The target is an ANR family transcriptional regulator from Aeromonas, possibly a single domain of it. Its site is a helical surface that mixes charged, polar and hydrophobic side chains, and the binder is a 119-residue nanobody.

Target sequence: MNKPVLIVSFLKVIGSIRAISHQVIGEFVSKEKYLEIAGQAANLERAKEFKLAAILWIEAQTFALASTNRMWCENRAERCRFMDEKKR

Starting nanobody: QVQLVESGGGLVQAGGSLRLSCAASGYTSGIIFMGWYRQAPGKERELVAGIMRRTGSTYYADSVKGRFTISRDNAKNTVYLQMNSLKPEDTAVYYCAALDVDTYPGKYWGQGTQVTVSS

The predicted pose of the binder on its target:
């Protein structure tokens, strides 16, 4: 294995590690914000503040990385909007 | 703790305008939502307009869309409600509210400011 090829392969590995580390930190920050906002959306829903709960479920959706969480937020928001209309 | 101070209410003729202000002070870094509720005599308090801190996304009740505009000044931790084309039906006490990530089950509330729209 000649030295130029080994050096290029090593630099690619270092670049990949840095990219993965940056992505993991960004995913942690997004997950933390998701839990904060979705937690408050759930609290508001439990308190029957359905209008604001729906707003926060949609905001939480913007931080959801997994499609299952995005679908959950959409479904909770829809239910909250329905409950708000029925409460009228 | 968060303190909210409202200003800008008053008496105005139908078709007129008012601008409400709400300044937040204290520990404001946890605020995720600020908005305006109103309560007319004999009615429940309703959300009129709001703004999400992180995205700037806005909400308006159907009854005020196109007439009211919420905005923010991040440097002053202040939100504004520009109320145009006011109707007698807009008569209410207007309350500023802030939702914090740690507050449960409630919100921080201002003292309220009276808006009266005469025909």
């Amino acid at each position: 294995m000649n030295k130029p090829v080994l050096i290029v392969s090593f630099l690619k590995v270092i670049g990949s590690i840095r990219a993965i580390s940056h992505q993991v930190i960004g995913e942690f920050v997004s997950k933390e914000k998701y839990l904060e906002i979705a937690g408050q959306a759930a609290n508001l829903e439990r308190a029957k503040e359905f209008k604001l709960a729906a707003i926060l479920w949609i905001e939480a959706q913007t931080f959801a990385l997994a499609s299952t969480n995005r679908m959950w937020c959409e479904n909770r928001a829809e239910r909250c909007r329905f409950m708000d209309e029925k409460k009228r | 703790q968060v303190q909210l101070v409202e200003s800008g209410g008053g008496l105005v003729q139908a078709g007129g305008s008012l601008r409400l202000s709400c300044a937040a002070s204290g520990y404001t870094s946890g605020i995720i939502f600020m908005g305006w509720y109103r309560q007319a005599p004999g009615k429940e308090r309703e959300l009129v307009a709001g703004i999400m801190r992180r995205t700037g996304s806005t909400y308006y009740a159907d009854s005020v869309k196109g007439r009211f505009t919420i905005s923010r000044d991040n440097a002053k931790n202040t939100v504004y409600l520009q109320m145009n084309s006011l109707k007698p039906e807009d008569t209410a006490v207007y309350y500023c509210a802030a939702l914090d990530v740690d507050t449960y089950p409630g919100k921080y509330w201002g003292q309220g400011t009276q808006v009266t729209v005469s025909s």

Every structure and binding outcome here is computed rather than measured. Numbering runs sequentially along each chain, not by an antibody scheme. Target residues are marked as such, and all others belong to the nanobody. Each variant is compared with the template, the best design so far.

## Variant 1

The edits p.Thr103Tyr, p.Tyr104Ile and p.Lys107Val fall in CDR3. Thr103 makes a backbone hydrogen bond to target Gln40, Tyr104 rests on target Asn43, and Lys107 forms a salt bridge with target Glu49. Their predicted effect on binding is detrimental. No reliable pose emerges, and no single edit can be blamed.

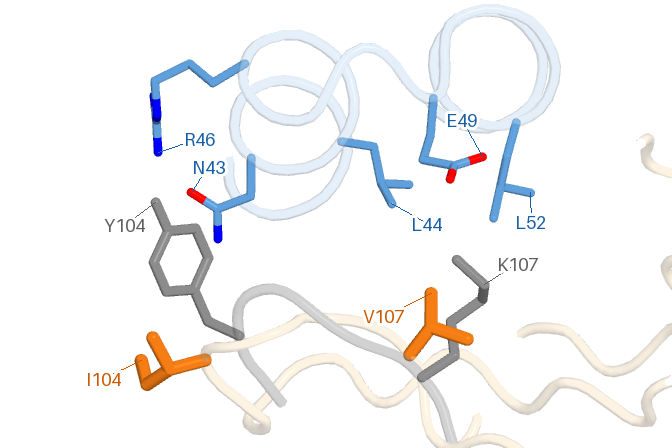
Edits p.Tyr104Ile and p.Lys107Val near target Asn43 and Glu49, with old side chains gray, new ones orange and target residues blue. Only one of the repeated predictions is pictured each time, with dashes for its possible hydrogen bonds; a bond that most other predictions lack is treated as absent in the text.

## Variant 2

Alone, p.Lys107His replaces the partner of target Glu49. Predicted verdict: impaired binder. Histidine is shorter and mostly uncharged, but without a dependable pose it is unclear whether losing the charge or adding the ring matters.

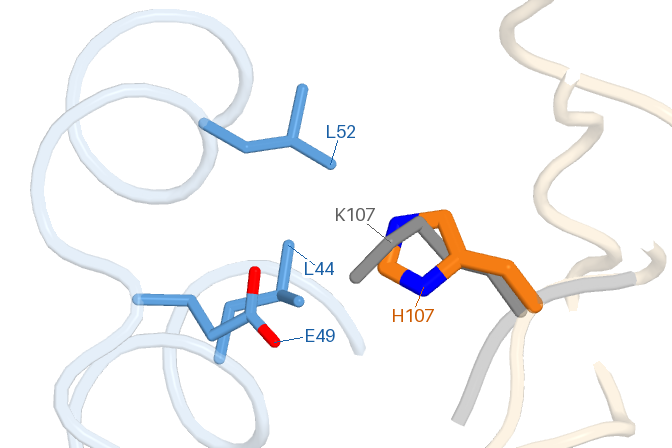
Edit p.Lys107His near target Leu44, Glu49 and Leu52.

## Variant 3

In CDR2, p.Arg54Asp joins p.Ser57Arg. Arg54 lies against target Phe63 and the like-charged target Lys33, while Ser57 only grazes target Glu59. The annotation reads: predicted to be a better binder.

Asp54 keeps both contacts and forms a salt bridge with target Lys33, though it sits near acidic target Glu36 and Glu59. Arg57 bridges to target Glu59, hydrogen-bonds to target Thr62 and leans on target Ile58. Elsewhere, Arg53 pairs with target Glu36 and Thr55 gains contacts, while CDR3 loses some. Better charge matching probably explains the gain, although neither edit is isolated. This becomes the template.

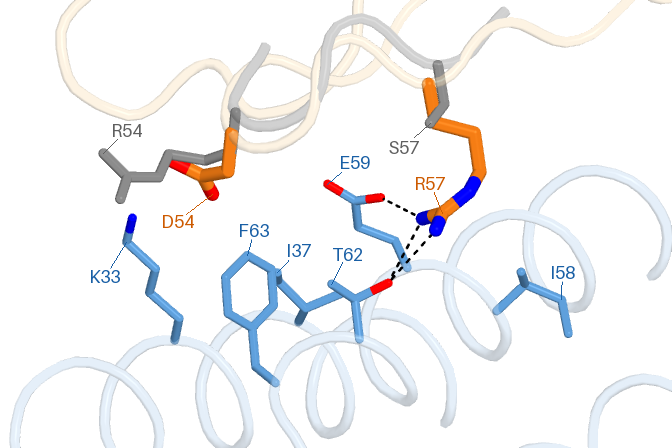
Edits p.Arg54Asp and p.Ser57Arg with target Lys33, Ile58, Glu59, Thr62 and Phe63.

## Variant 4

The edits are p.Thr55Arg and p.Leu99Ile. Thr55 hydrogen-bonds to target Glu59 through side chain and backbone and touches target Thr62 and Phe63. Leu99, in CDR3, meets target Leu56. The modelled effect on binding is unfavorable.

Arg55 hydrogen-bonds to target Thr62 but gives up target Glu59, and Arg53 loses its salt bridge. Ile99 leaves target Leu56 for target Gln40, Leu44 and Leu52. Either shift could be costly.

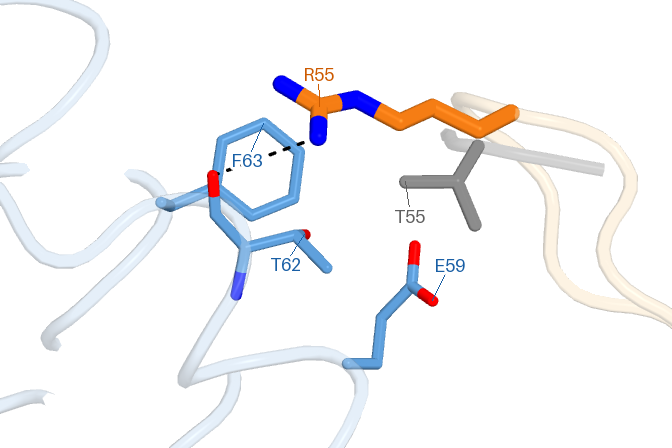
Edit p.Thr55Arg with target Glu59, Thr62 and Phe63.

## Variant 5

This variant combines p.Ile32Tyr, p.Tyr59Ala and p.Val101Pro. Ile32, in CDR1, skims target Glu36 and Leu56. Tyr59, in CDR2, covers target Lys51 and Ile55, and Val101, in CDR3, contacts target Glu36 and Gln40. Computed verdict: severely impaired binder. The complex cannot be placed with confidence. Removing the Tyr59 ring may contribute, as may added bulk at 32 or a constrained backbone at 101.

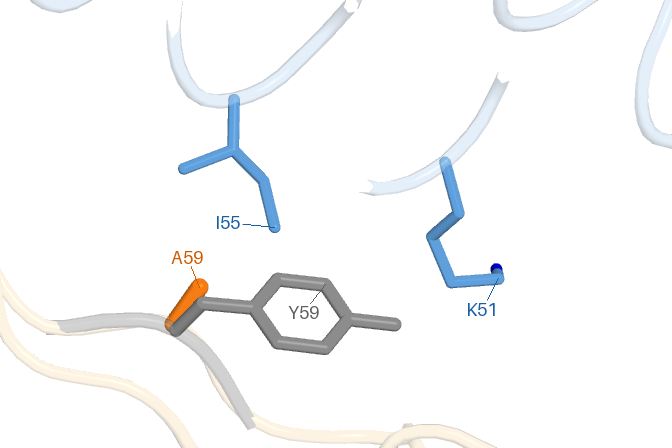
Edit p.Tyr59Ala near target Lys51 and Ile55, with the variant laid onto the earlier design's pose.

## Variant 6

The edit p.Phe33Ile changes a CDR1 residue that sits against target Leu52. It is annotated as a far worse binder in prediction, with no trustworthy pose. Hydrophobicity alone seems insufficient here, perhaps because branched isoleucine cannot fill the space of a flat ring.

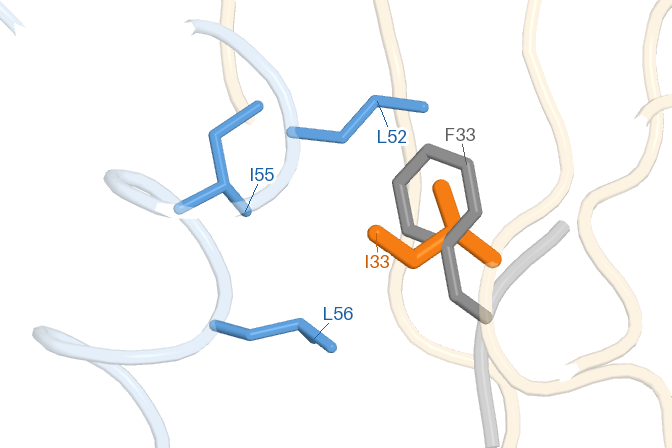
Edit p.Phe33Ile with target Leu52, Ile55 and Leu56.

## Variant 7

Here p.Thr55Asn, p.Arg57Trp and p.Asp100Asn come together. Thr55 and Arg57 both engage target Glu59 and Thr62, while Asp100, in CDR3, brushes target Gln40. The predicted effect on binding is strongly detrimental. No convincing complex forms, plausibly because both partners of target Glu59 change at once.

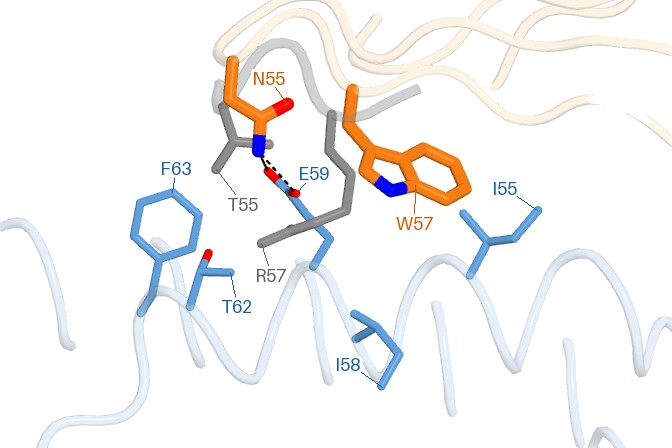
Edits p.Thr55Asn and p.Arg57Trp near target Ile58, Glu59 and Thr62.

## Variant 8

The edit p.Arg57Asp reverses the charge of the residue contacting target Ile58, Glu59 and Thr62. Modelled verdict: greatly impaired binder. The pose is unresolved. A short acid would lack arginine's reach and face another acid in target Glu59, the likely source of the penalty.

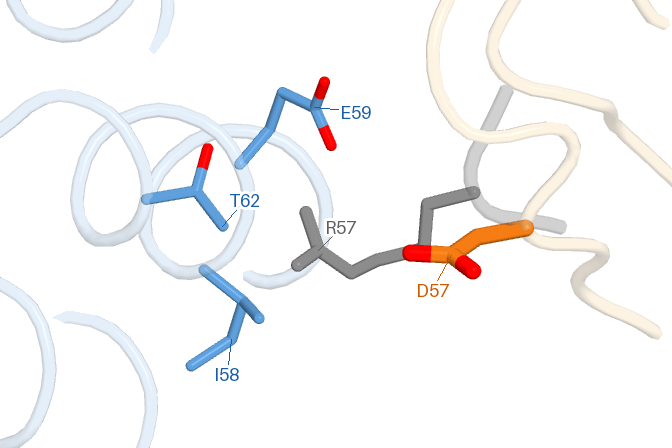
Edit p.Arg57Asp with target Ile58, Glu59 and Thr62.

## Variant 9

The edits are p.Tyr59Leu, p.Leu99Tyr and p.Lys107Ser. The old residues touch target Lys51 and Ile55, target Leu56, and target Glu49, respectively. The annotation is a much worse predicted binder. With three separate patches altered and no reliable pose, the cause stays open.

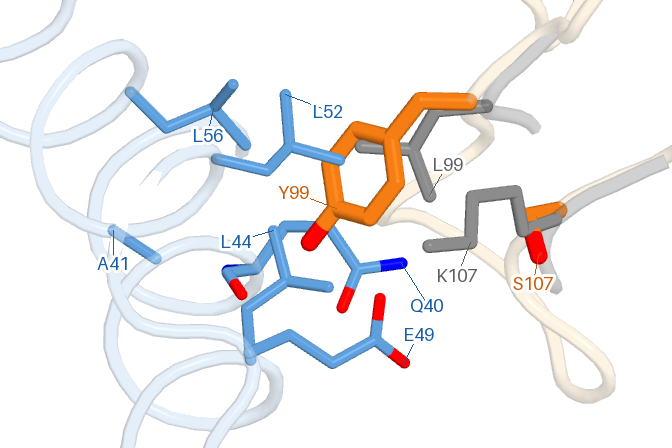
Edits p.Leu99Tyr and p.Lys107Ser near target Glu49, Leu52 and Leu56, with the variant laid onto the earlier design's pose.

## Variant 10

The edit p.Lys107Pro removes the side chain that pairs with target Glu49. Its predicted effect on binding is strongly favorable.

Pro107 makes no lasting target contact. However, the backbones of Val101 and Thr103 now hydrogen-bond to target Gln40, and Ile32 settles against that residue in place of Val101. Proline restricts backbone rotation, so it may hold CDR3 in a shape suited to this glutamine, which histidine would not do. The salt bridge appears dispensable, and this variant becomes the template.

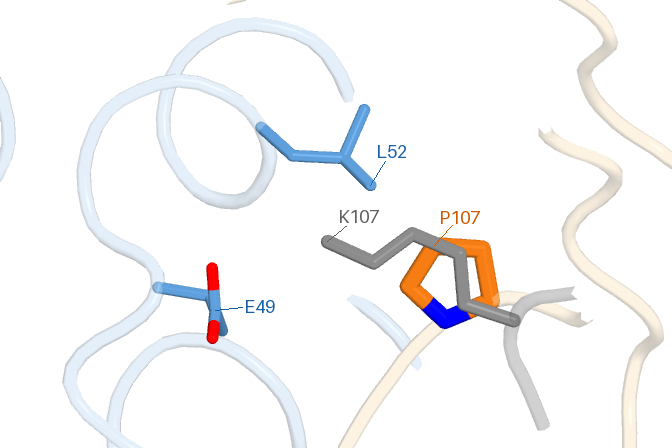
Edit p.Lys107Pro with target Glu49 and Leu52.

## Variant 11

This variant carries p.Ile32Leu, p.Asp54Gly and p.Tyr104Gly. Ile32 contacts target Gln40, Asp54 pairs with target Lys33 and touches target Phe63, and Tyr104 meets target Asn43. Predicted verdict: severely impaired binder.

Leu32 keeps target Gln40 and adds target Ile37, but both glycines make only glancing contact. Losing the salt bridge and packing at 54 is a plausible cause, and the glycines may also loosen their loops.

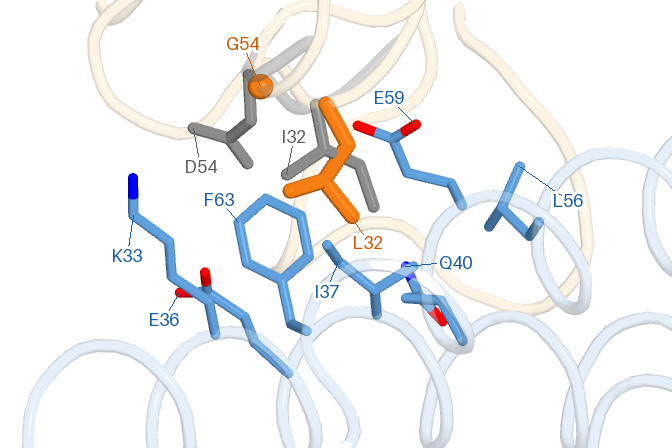
Edits p.Asp54Gly and p.Ile32Leu with target Lys33, Ile37, Gln40 and Phe63.

## Variant 12

The edit p.Leu99Met replaces a leucine now nestled against target Leu44 and Leu56. It is annotated as a far worse binder by computation. Met99 retains target Leu44 and reaches target Gln40 but, like Ile99 earlier, loses target Leu56. This hydrophobic patch seems to prefer leucine's particular branching.

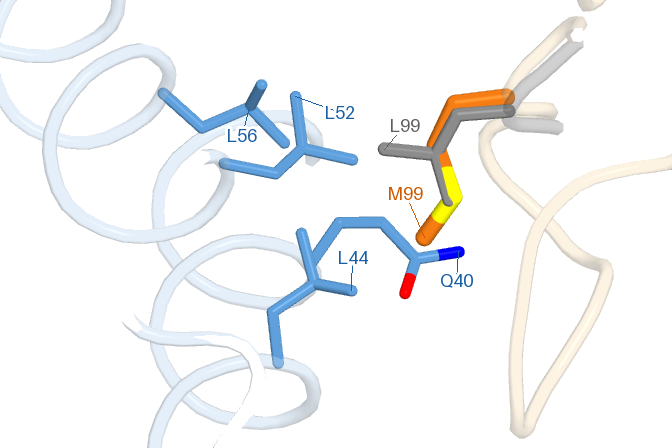
Edit p.Leu99Met with target Gln40, Leu44, Leu52 and Leu56.

## Variant 13

Next come p.Arg53Lys and p.Leu99Pro. Arg53, in CDR2, now only skims target Glu36, while Leu99 contacts target Leu44 and Leu56. The expected effect on binding is strongly detrimental, and no credible pose results. Proline is the likelier culprit, given the sensitivity of position 99, but it is not tested alone.

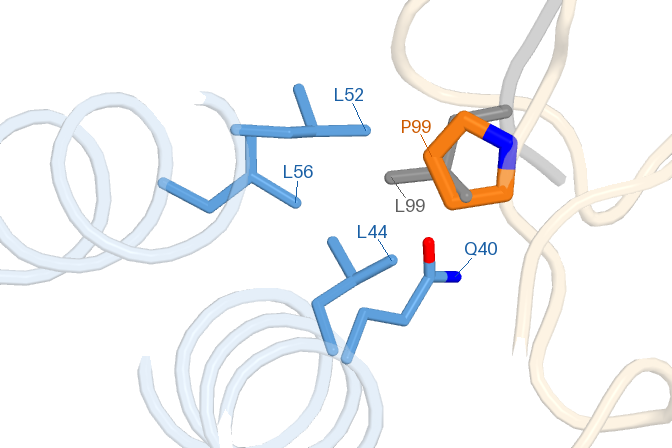
Edit p.Leu99Pro near target Leu44, Leu52 and Leu56.

## Variant 14

The edits are p.Arg57Thr and p.Tyr59His. Arg57 engages target Ile58, Glu59 and Thr62. Tyr59 lies on target Lys51 and Ile55 and hydrogen-bonds to the lysine. Computed verdict: greatly impaired binder.

Thr57 hardly reaches target Glu59, and His59 keeps only target Ile55. Both replacements seem too short to preserve the polar contacts.

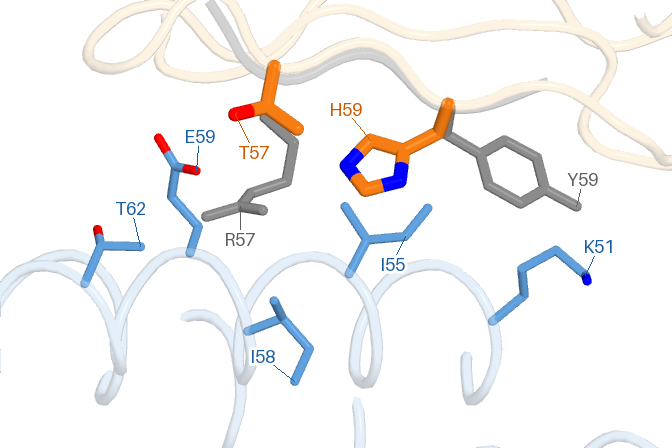
Edits p.Arg57Thr and p.Tyr59His with target Lys51, Ile55, Ile58, Glu59 and Thr62.

## Variant 15

This variant combines p.Met52Leu in CDR2 with p.Asp102Tyr and p.Pro105Gly in CDR3. Met52 contacts target Leu56 and Glu59, while Asp102 and Pro105 graze target Gln40 and Ala47, respectively. The annotation is a better predicted binder.

Leu52 keeps only target Glu59, Tyr102 still grazes target Gln40, and Gly105 brushes target Asn43. These contacts do not explain the gain. All three edits pass into the template.

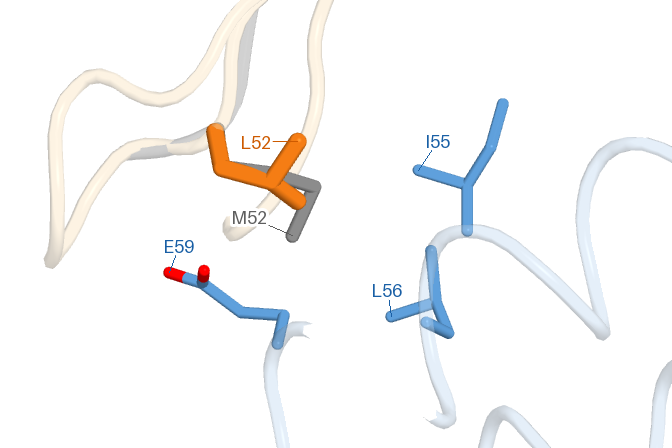
Edit p.Met52Leu with target Ile55, Leu56 and Glu59.

## Variant 16

The edits p.Val101Ser and p.Tyr104Thr replace a valine touching target Glu36 and a tyrosine lying on target Gln40 and Asn43. Their predicted effect on binding is roughly neutral.

Ser101 adds a hydrogen bond to target Glu36, while Thr104 keeps only faint contact with target Asn43. The changes may offset each other, or both may matter little. The template stays.

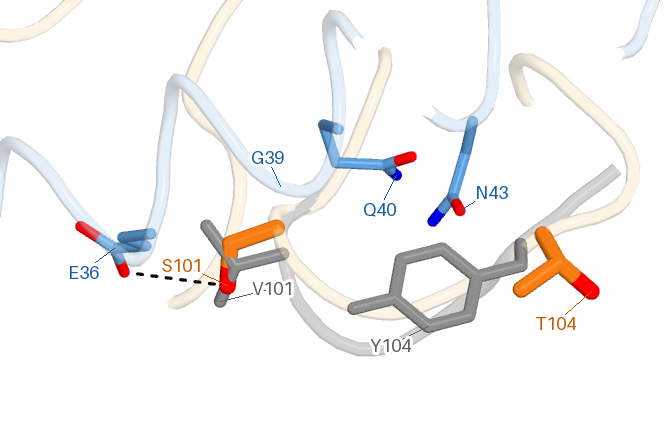
Edits p.Val101Ser and p.Tyr104Thr with target Glu36, Gln40 and Asn43.

## Variant 17

Here the edits are p.Ile32Trp, p.Leu52Arg and p.Asp100Thr. Ile32 sits against target Ile37 and Gln40, Leu52 touches target Glu59, and the Asp100 backbone hydrogen-bonds to target Gln40. Modelled verdict: severely impaired binder. No dependable pose is found. Tryptophan and arginine may crowd the interface, even though arginine's charge complements the nearby glutamate.

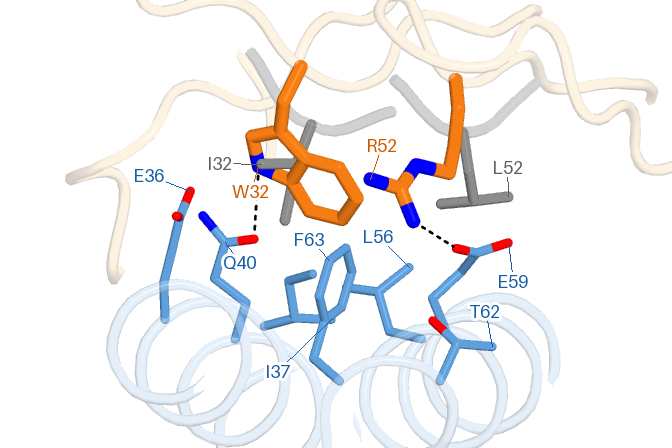
Edits p.Ile32Trp and p.Leu52Arg near target Ile37, Gln40 and Glu59.

## Variant 18

Alone, p.Tyr104Val removes the ring resting on target Gln40 and Asn43. It is annotated as a nearly neutral change in predicted binding. Val104 just skims target Asn43, suggesting that the ring contributes little despite its contacts. The template is unchanged.

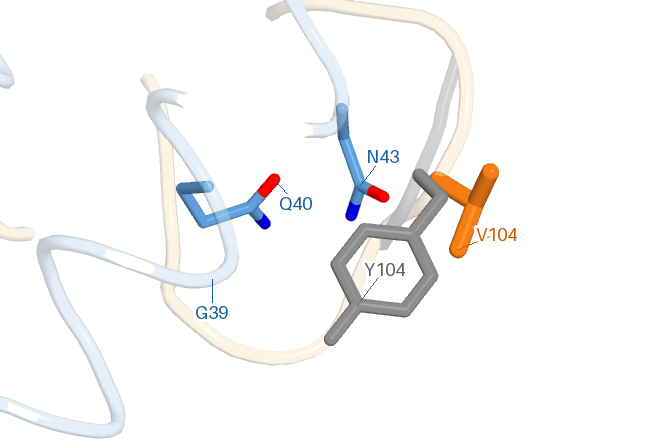
Edit p.Tyr104Val with target Gly39, Gln40 and Asn43.

## Variant 19

The edits are p.Ile32Leu, p.Leu52Pro and p.Asp54Gly. The old residues contact target Ile37 and Gln40, target Glu59, and target Lys33 and Phe63, respectively. The predicted effect on binding is strongly detrimental.

Leu32 and Pro52 keep their partners, but Gly54 loses the salt bridge, and the unedited Arg57 releases target Ile58, Glu59 and Thr62. Proline and glycine may together reshape CDR2.

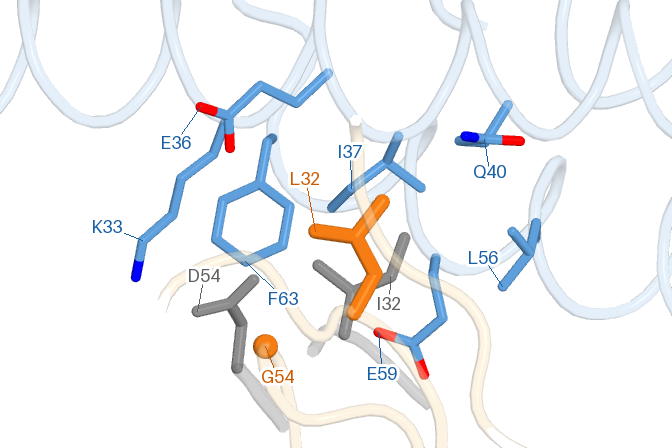
Edits p.Ile32Leu and p.Asp54Gly with target Lys33, Ile37, Gln40 and Phe63.

## The resulting design

The best design is variant 15, carrying p.Met52Leu, p.Arg54Asp, p.Ser57Arg, p.Asp102Tyr, p.Pro105Gly and p.Lys107Pro. It is predicted to bind far better than the start, with a confidently modelled interface.

Final sequence: QVQLVESGGGLVQAGGSLRLSCAASGYTSGIIFMGWYRQAPGKERELVAGILRDTGRTYYADSVKGRFTISRDNAKNTVYLQMNSLKPEDTAVYYCAALDVYTYGGPYWGQGTQVTVSS

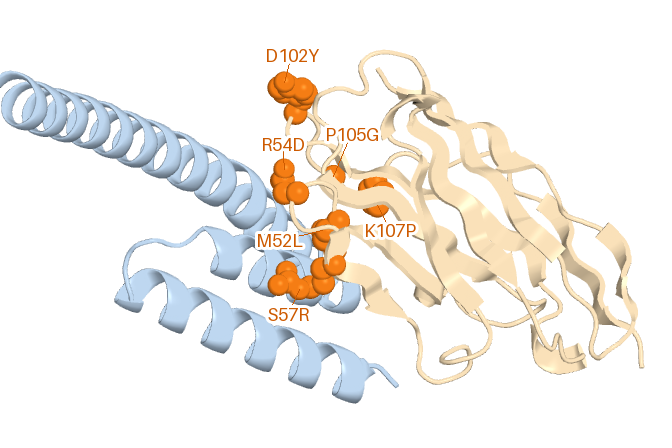
The final complex, with target pale blue, binder pale orange and side chains that differ from the start as orange spheres.

## What this target wants

The predictions favor a charge-matched CDR2: an acid at 54 facing target Lys33, threonine at 55 hydrogen-bonding to target Glu59, and arginine at 57 spanning target Ile58, Glu59 and Thr62. Beside it, they favor Phe33 on target Leu52, Leu99 on target Leu56 and Tyr59 on target Lys51 and Ile55. Single edits support the choices at 33, 57 and 99, while those at 54, 55 and 59 rest on combinations.

In CDR3, the predictions favor backbone hydrogen bonds to target Gln40, finally from Asp100 and Thr103, and proline at 107 over a salt bridge to target Glu49. Position 104 tolerates valine, or threonine alongside serine at 101.

They disfavor an acid at 57, isoleucine at 33, methionine at 99 and histidine at 107. Glycine at 54 and large aromatics at 32 also look best avoided, though they appear only with other edits.